The target is a bacterial pleckstrin homology domain-containing protein from Aurantimicrobium.

Target sequence: MPVVTLTNSTLHVEMSFWERVGSLSSNISIPLTSVVHATDDPTFIRHGLGFRVGGTGMPGFIAEGHFRKNGNRIFANWRRGEQVIVIELQGQKWDKLAIGCTDAKALATEINTAIAGLANN

Starting minibinder: EEEEIEKLLDKLYDELEEVEEKGFDAKKIIKVFKKFKKEAKKKFGVPVSFPVSEEELKKLLEKIKKENQ

Structure prediction before any mutation:
Amino acid sequence: MPVVTLTNSTLHVEMSFWERVGSLSSNISIPLTSVVHATDDPTFIRHGLGFRVGGTGMPGFIAEGHFRKNGNRIFANWRRGEQVIVIELQGQKWDKLAIGCTDAKALATEINTAIAGLANN
Amino acid sequence: EEEEIEKLLDKLYDELEEVEEKGFDAKKIIKVFKKFKKEAKKKFGVPVSFPVSEEELKKLLEKIKKENQ
């Protein structure tokens, strides 16, 4: 399962070897100033990803890789049994990240709180 | 039935771990996914996709090796 962390005003998506192979991506680092919003969205894997241009897919079980929908570039790394956080970005390679996690609501709250903290400097 | 698919997924990850232990390369990884794709379709009628060229996978493996340092 991918690990989403916040360190030094940076959002990290750290993946195991096989998660990186299956999604055709190295680990991801995004400055928090480029993070727009995070949402727990349990339906995004079925309805939000669009067309897969690379990675691993097994409907209902695995959605990993590079996706495109309506001009958006979307990275997903999700397996059955995981919750889904959707992270909206600006000015980055990806427009959205859809990442499997254990508690999408808590993680979305943590990310959105960190973003709000940046605005109050 | 869902338990049977979970067992097939466990088998996939076991085979990938064996490839990693023996010094993995792109050809071996692709063979494991092709085997998994065949078994998933044959036993459960579930489609699996892994659309990557050997050369694209080789480039990714070099990046991943650097990250593990």

All structures here are computed, and every statement about binding is a prediction drawn from a modeled interface rather than a measurement.

## Design 1: Ser49 and Lys58

With alanine in place of Ser49 and glutamate in place of Lys58, the binder is predicted to bind better. Loop residue Ser49 hydrogen-bonds to the target's Arg52 and Gly57. Alanine keeps only the backbone pairing with Gly57, so the hydroxyl appears dispensable. Position 58, in helix 3, has no lasting target contact either way. Neither mutation can be credited alone, and both enter the baseline.

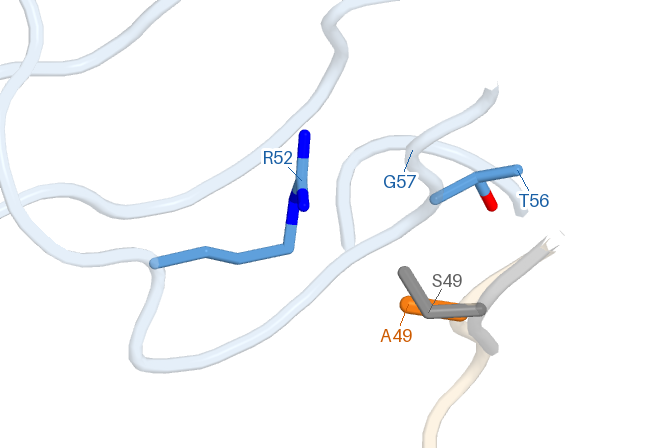
Alanine in place of Ser49 beside target Arg52, Thr56 and Gly57, with the old side chain gray, the new one orange and target residues blue. Only one of the repeated predictions is pictured each time, with dashes for its possible hydrogen bonds; the discussion ignores those that don't recur across predictions.

## Design 2: Glu2, Leu57 and Glu67

Tyrosine in place of Glu2, lysine in place of Leu57 and glutamine in place of Glu67 make binding far less likely, by the model. In the baseline, Glu2 and Glu67 form salt bridges with target Arg80 and Arg20, while Leu57 grazes target Val21. The variant has no reliable pose. Losing the acids or charging a hydrophobic position could each be responsible.

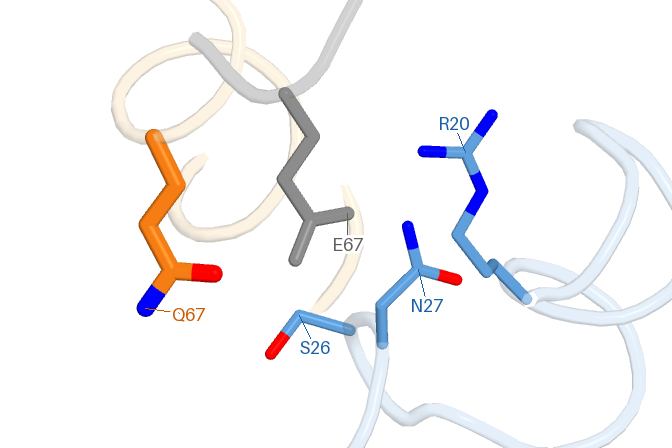
Glutamine in place of Glu67, overlaid on the earlier pose, with target Arg20, Ser26 and Asn27.

## Design 3: Ile64 and Glu67

This design has histidine in place of both Ile64 and Glu67, and is predicted to bind much worse. These helix 3 residues meet target Arg20 in the baseline, Ile64 by packing and Glu67 by charge. Histidine is neither aliphatic nor acidic, which may explain why the model cannot place the binder with confidence.

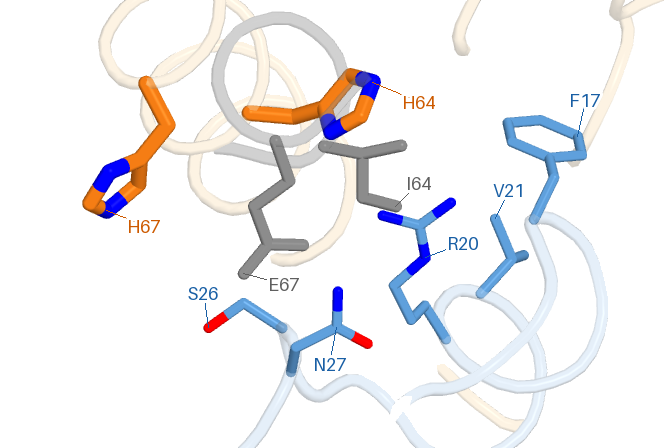
Histidines in place of Ile64 and Glu67, overlaid on the earlier pose, with target Phe17, Arg20, Val21, Ser26 and Asn27.

## Design 4: Ile64

Glutamine in place of Ile64 is enough to make predicted binding much worse. No convincing pose remains, even with Glu67 intact. Together with the histidine result, this suggests that the spot against target Arg20 needs a nonpolar side chain, probably to cover the hydrocarbon part of the arginine.

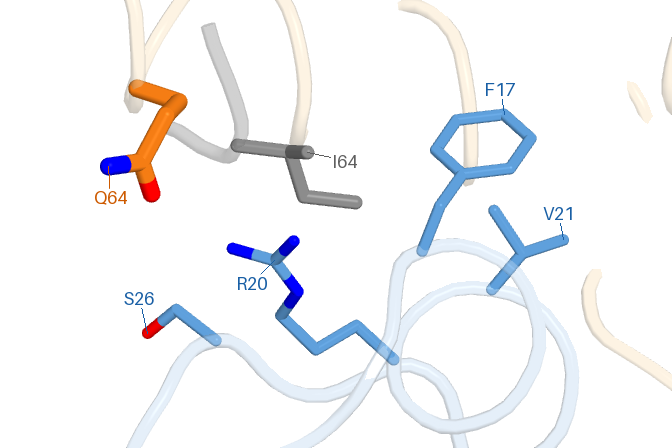
Glutamine in place of Ile64, overlaid on the earlier pose, with target Phe17, Arg20, Val21 and Ser26.

## Design 5: Pro47 and Leu61

With aspartate in place of Pro47 and isoleucine in place of Leu61, the model finds binding far less likely. Pro47 ordinarily rests against target Pro59, and Leu61 against target Phe17. One mutation adds charge to a loop and the other adds branching near a helix backbone. The variant's pose is uncertain, and their effects cannot be separated here.

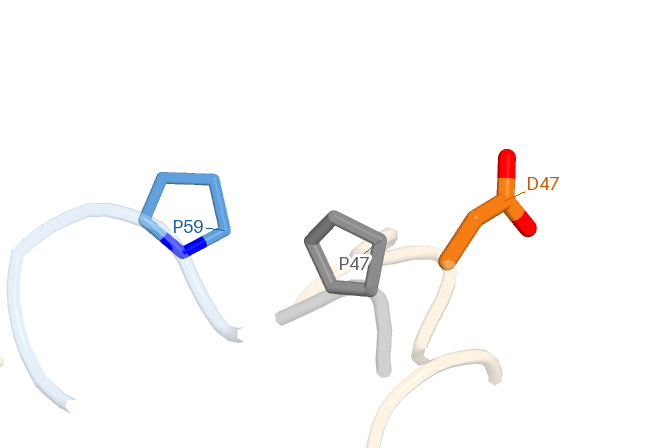
Aspartate in place of Pro47, with target Pro59.

## Design 6: Pro47

On its own, aspartate in place of Pro47 is also predicted to bind much worse. Again there is no dependable pose, so the previous result need not involve Ile61. Proline may hold the binder's loop in shape, or a charge may be unwelcome beside the target's nonpolar Pro59.

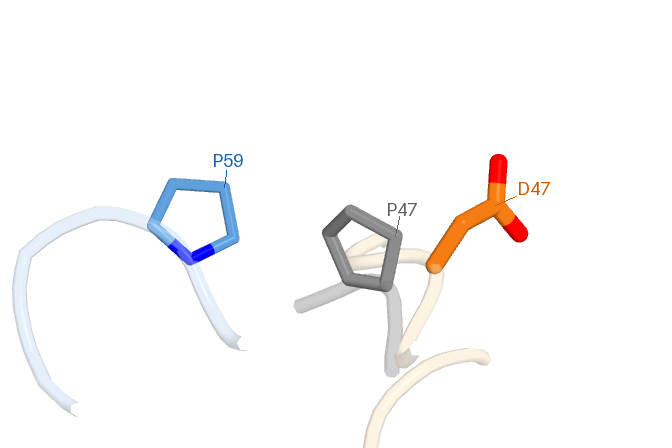
Aspartate in place of Pro47, with target Pro59.

## Design 7: Tyr13, Phe24 and Leu60

The mutations are phenylalanine in place of Tyr13, tyrosine in place of Phe24 and phenylalanine in place of Leu60, and the design is predicted to bind worse. In the baseline, Tyr13 lies against target Trp18 and Arg79, Phe24 against target Phe17, and Leu60 against target Leu24 and Ser25. A ring at 60 might crowd that target loop, but without a trustworthy pose the cause stays open.

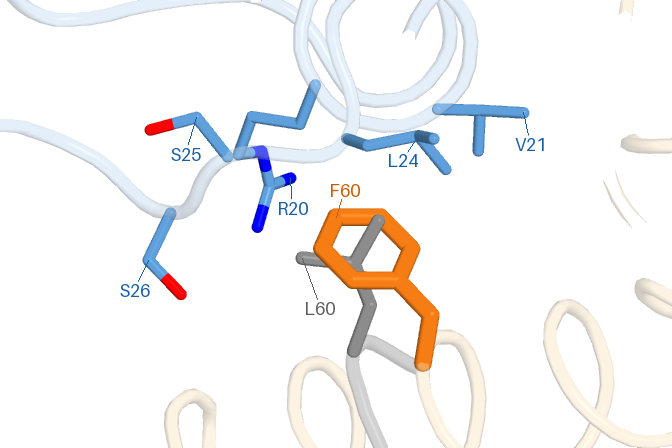
Phenylalanine in place of Leu60, with target Arg20, Val21, Leu24, Ser25 and Ser26.

## Design 8: Tyr13 and Ile29

Phenylalanine in place of Tyr13, now with valine in place of Ile29, leaves the binder far less likely to bind, by the model. No firm pose emerges. Position 13, in helix 1, loses a polar group near target Arg79, and position 29, in helix 2, shortens where it met target Val21. Phe13 is shared with the previous design, which makes it a suspect, though it is never tested alone.

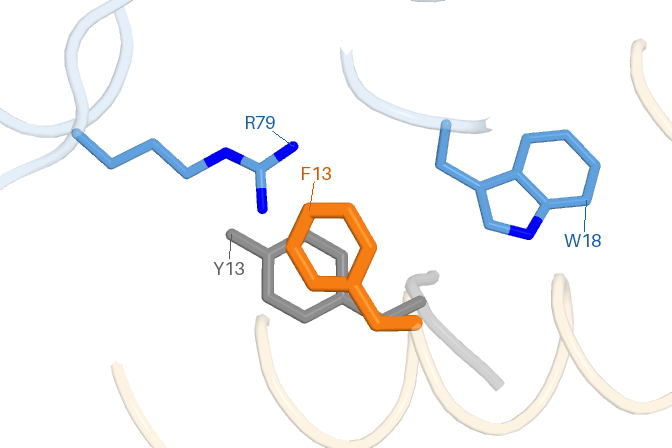
Phenylalanine in place of Tyr13, with target Trp18 and Arg79.

## Design 9: Phe33

With lysine in place of Phe33, predicted binding is much worse. This helix 2 residue only brushes target Val21, Gly22 and Thr56, so direct contacts hardly explain the loss of a reliable pose. The ring may instead support the binder's hydrophobic core, where a charge would be costly.

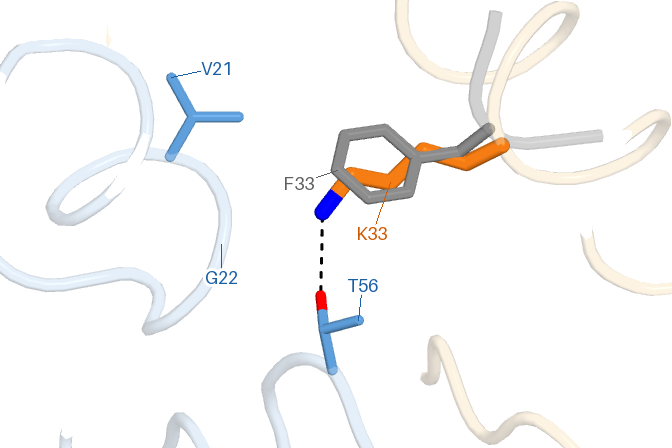
Lysine in place of Phe33, with target Val21, Gly22 and Thr56.

## Design 10: Val46 and Phe50

Isoleucine in place of both Val46 and Phe50 gives a design that is predicted to bind better. Ile46 keeps valine's contact with target Met58 and may fill that space more fully. Phe50 sits against target Val21, whereas Ile50 only skims target Gly55 and Thr56. Pro47 also loses its contact with target Pro59, so these contacts do not readily explain the gain. Both loop mutations join the baseline.

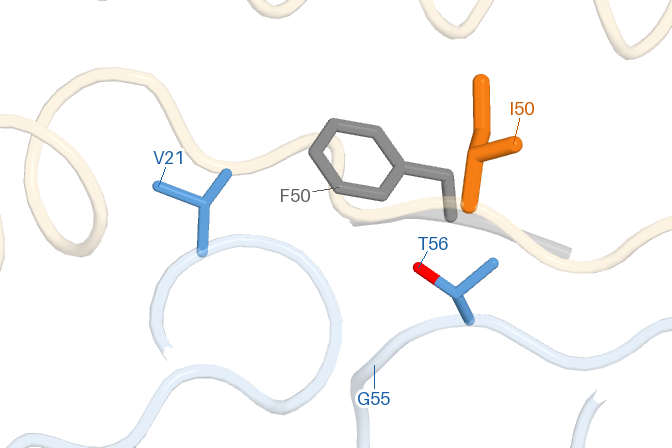
Isoleucine in place of Phe50, with target Val21, Gly55 and Thr56.

## Design 11: Leu57

Alanine in place of Leu57 makes binding far less likely, by the model. Leucine has only marginal contact with target Val21 and Leu24, yet the variant cannot be confidently placed. As the design containing Lys57 also fares poorly, hydrophobic bulk here may be needed to hold helix 3 in position.

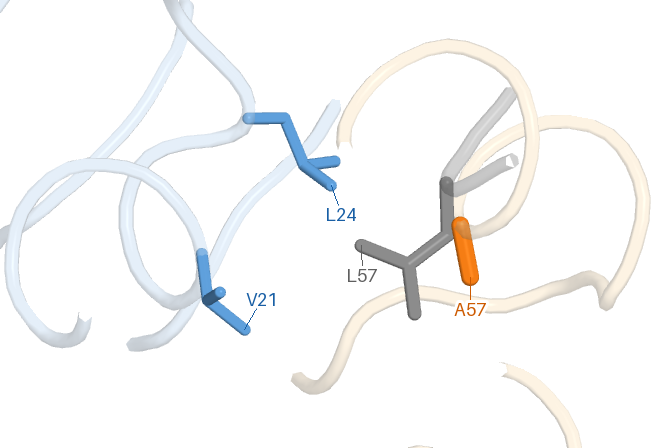
Alanine in place of Leu57, with target Val21 and Leu24.

## Design 12: Glu2, Tyr13 and Leu16

With tryptophan in place of Glu2, aspartate in place of Tyr13 and tyrosine in place of Leu16, predicted binding is about the same. Trp2 trades the salt bridge to target Arg80 for packing against Arg80 and Phe61. Asp13 forms a salt bridge with target Arg79, which Tyr13 only grazes in this baseline. Tyr16 keeps leucine's contact with target Trp18 and adds a hydrogen bond involving the backbone. Gains and losses may cancel, and the baseline stays.

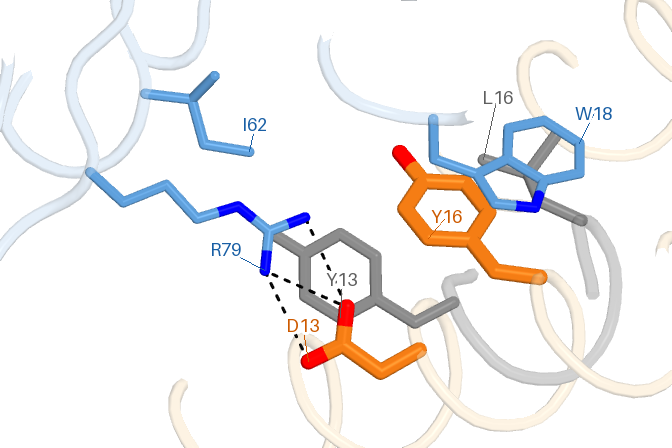
Tyrosine in place of Leu16 and aspartate in place of Tyr13, with target Trp18, Ile62 and Arg79.

## Design 13: Val48 and Ala49

A design with phenylalanine in place of Val48 and valine in place of Ala49 is predicted to bind much worse. In the baseline, Val48 touches target Met58, while Ala49 lies against target Arg52 and pairs with the backbone of Gly57. The variant has no credible pose, perhaps because extra bulk at either position pushes the loop off the target's strand.

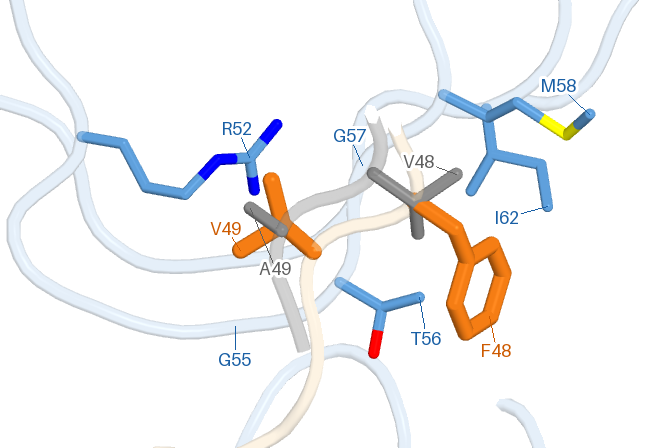
Phenylalanine in place of Val48 and valine in place of Ala49, with target Arg52, Gly55, Thr56, Gly57, Met58 and Ile62.

## Design 14: Asn68

With aspartate in place of Asn68, the binder is more likely to bind, by the model. Near the end of helix 3, a hydrogen bond to target Arg20 becomes a salt bridge. The side chains are nearly identical in shape, so the added charge is the probable reason. Asp68 is carried forward.

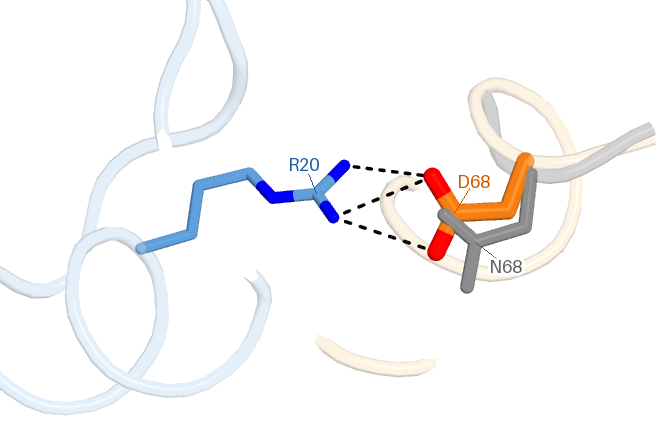
Aspartate in place of Asn68, with target Arg20.

## Design 15: Phe24

Valine in place of Phe24 is predicted to bind better. The smaller loop residue still meets target Phe17. Elsewhere, Tyr13 gains a hydrogen bond to target Arg79, and Glu20 and Ile29 engage target Trp18, although some other packing is lost. Removing the ring may let these neighbors settle more favorably. Val24 enters the baseline.

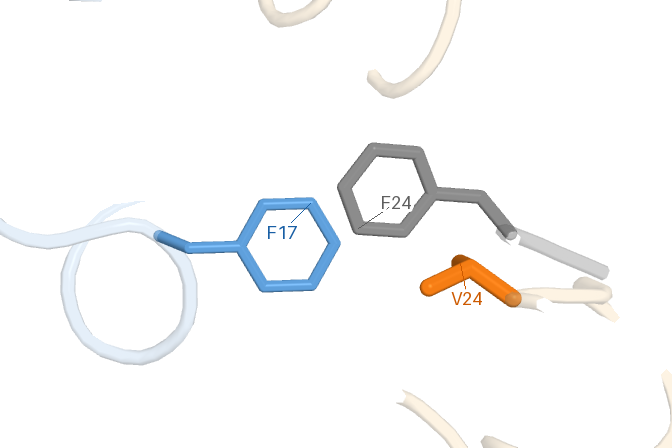
Valine in place of Phe24, with target Phe17.

## Design 16: Ile5

Valine in place of Ile5 leaves predicted binding essentially unchanged. Both helix 1 side chains contact target Phe61, and valine also touches target Met58. Either branched hydrophobic residue seems adequate, and the baseline keeps Ile5.

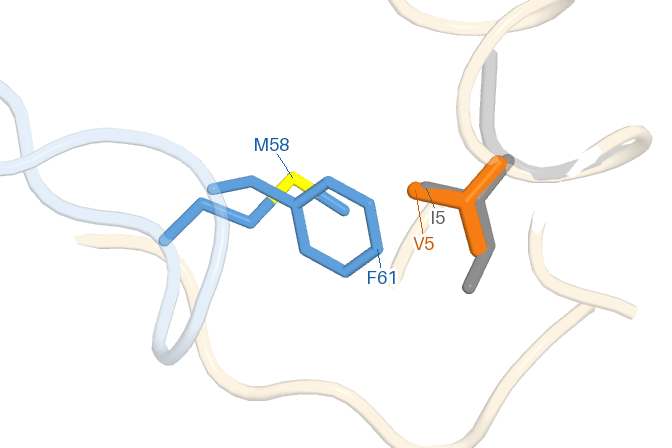
Valine in place of Ile5, with target Met58 and Phe61.

## Design 17: Leu61 and Asp68

With glutamate in place of Leu61 and asparagine in place of Asp68, the design is predicted to bind much worse. It puts a charge where leucine meets target Phe17 and gives up a salt bridge to target Arg20. Earlier baselines dock well with Asn68, so Glu61 is the likelier reason that no reliable pose is found.

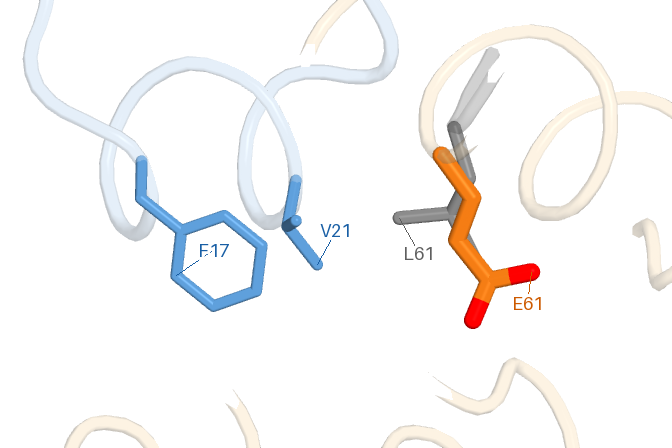
Glutamate in place of Leu61, with target Phe17 and Val21.

## Design 18: Glu2, Leu9 and Glu20

Aspartate in place of Glu2, isoleucine in place of Leu9 and glutamine in place of Glu20 make binding more likely, by the model. Asp2 keeps the salt bridge to target Arg80 and now touches target Phe61. Ile9 adds target Met58 to leucine's contacts with Phe61 and Ile62. Gln20 retains the hydrogen bond to target Trp18 and also packs against it and Phe17. Helix 1 appears to fit more closely, though no single mutation can be credited. All three are kept.

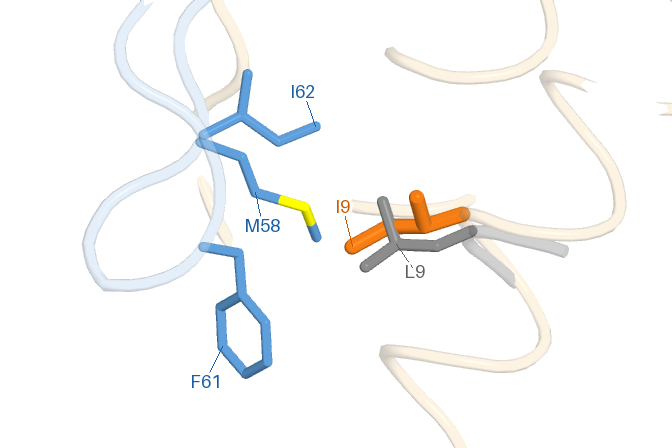
Isoleucine in place of Leu9, with target Met58, Phe61 and Ile62.

## What the predictions favor

Design 18 is the best overall. It has a confidently modeled interface and is predicted to bind far better than the starting binder.

Final sequence: EDEEIEKLIDKLYDELEEVQEKGVDAKKIIKVFKKFKKEAKKKFGIPVAIPVSEEELEKLLEKIKKEDQ

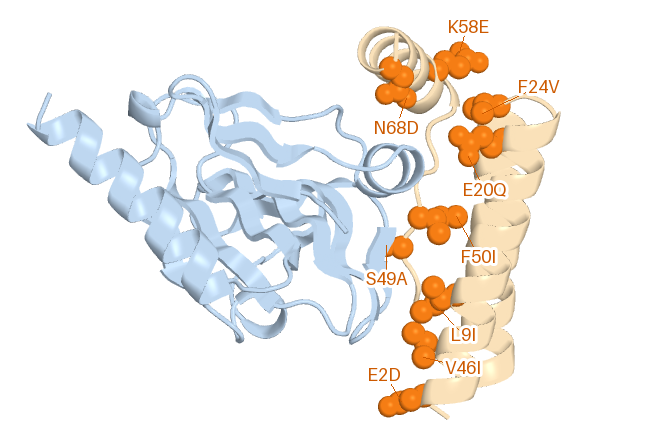
The whole final complex, with the target pale blue, the binder pale orange and side chains that differ from the start as orange spheres.

The predictions favor aliphatic side chains on the target's hydrophobic patches. Binder Ile5, Ile9, Ile46 and Val48, helped by Phe36, cover the patch formed by target Met58, Phe61 and Ile62. Binder Leu16, Val24, Ile29, Leu61 and Ile64 cover target Phe17 and Trp18, with Gln20 hydrogen-bonding to the tryptophan, while Leu60 meets target Leu24.

The target's arginines suit acidic or hydrogen-bonding partners: binder Glu67 and Asp68 for Arg20, Asp2 for Arg80, and Tyr13 for Arg79. A small residue at binder position 49 accommodates the backbone pairing with target Gly57.

The model disfavors lysine at binder position 33, aspartate at 47, alanine at 57 and glutamine at 64, even though Phe33, Pro47 and Leu57 have little direct contact in the final complex. On the weaker evidence of combined mutations, it also disfavors extra bulk at 48 and 49, charge at 61, phenylalanine at 13 and losing the acid at 67.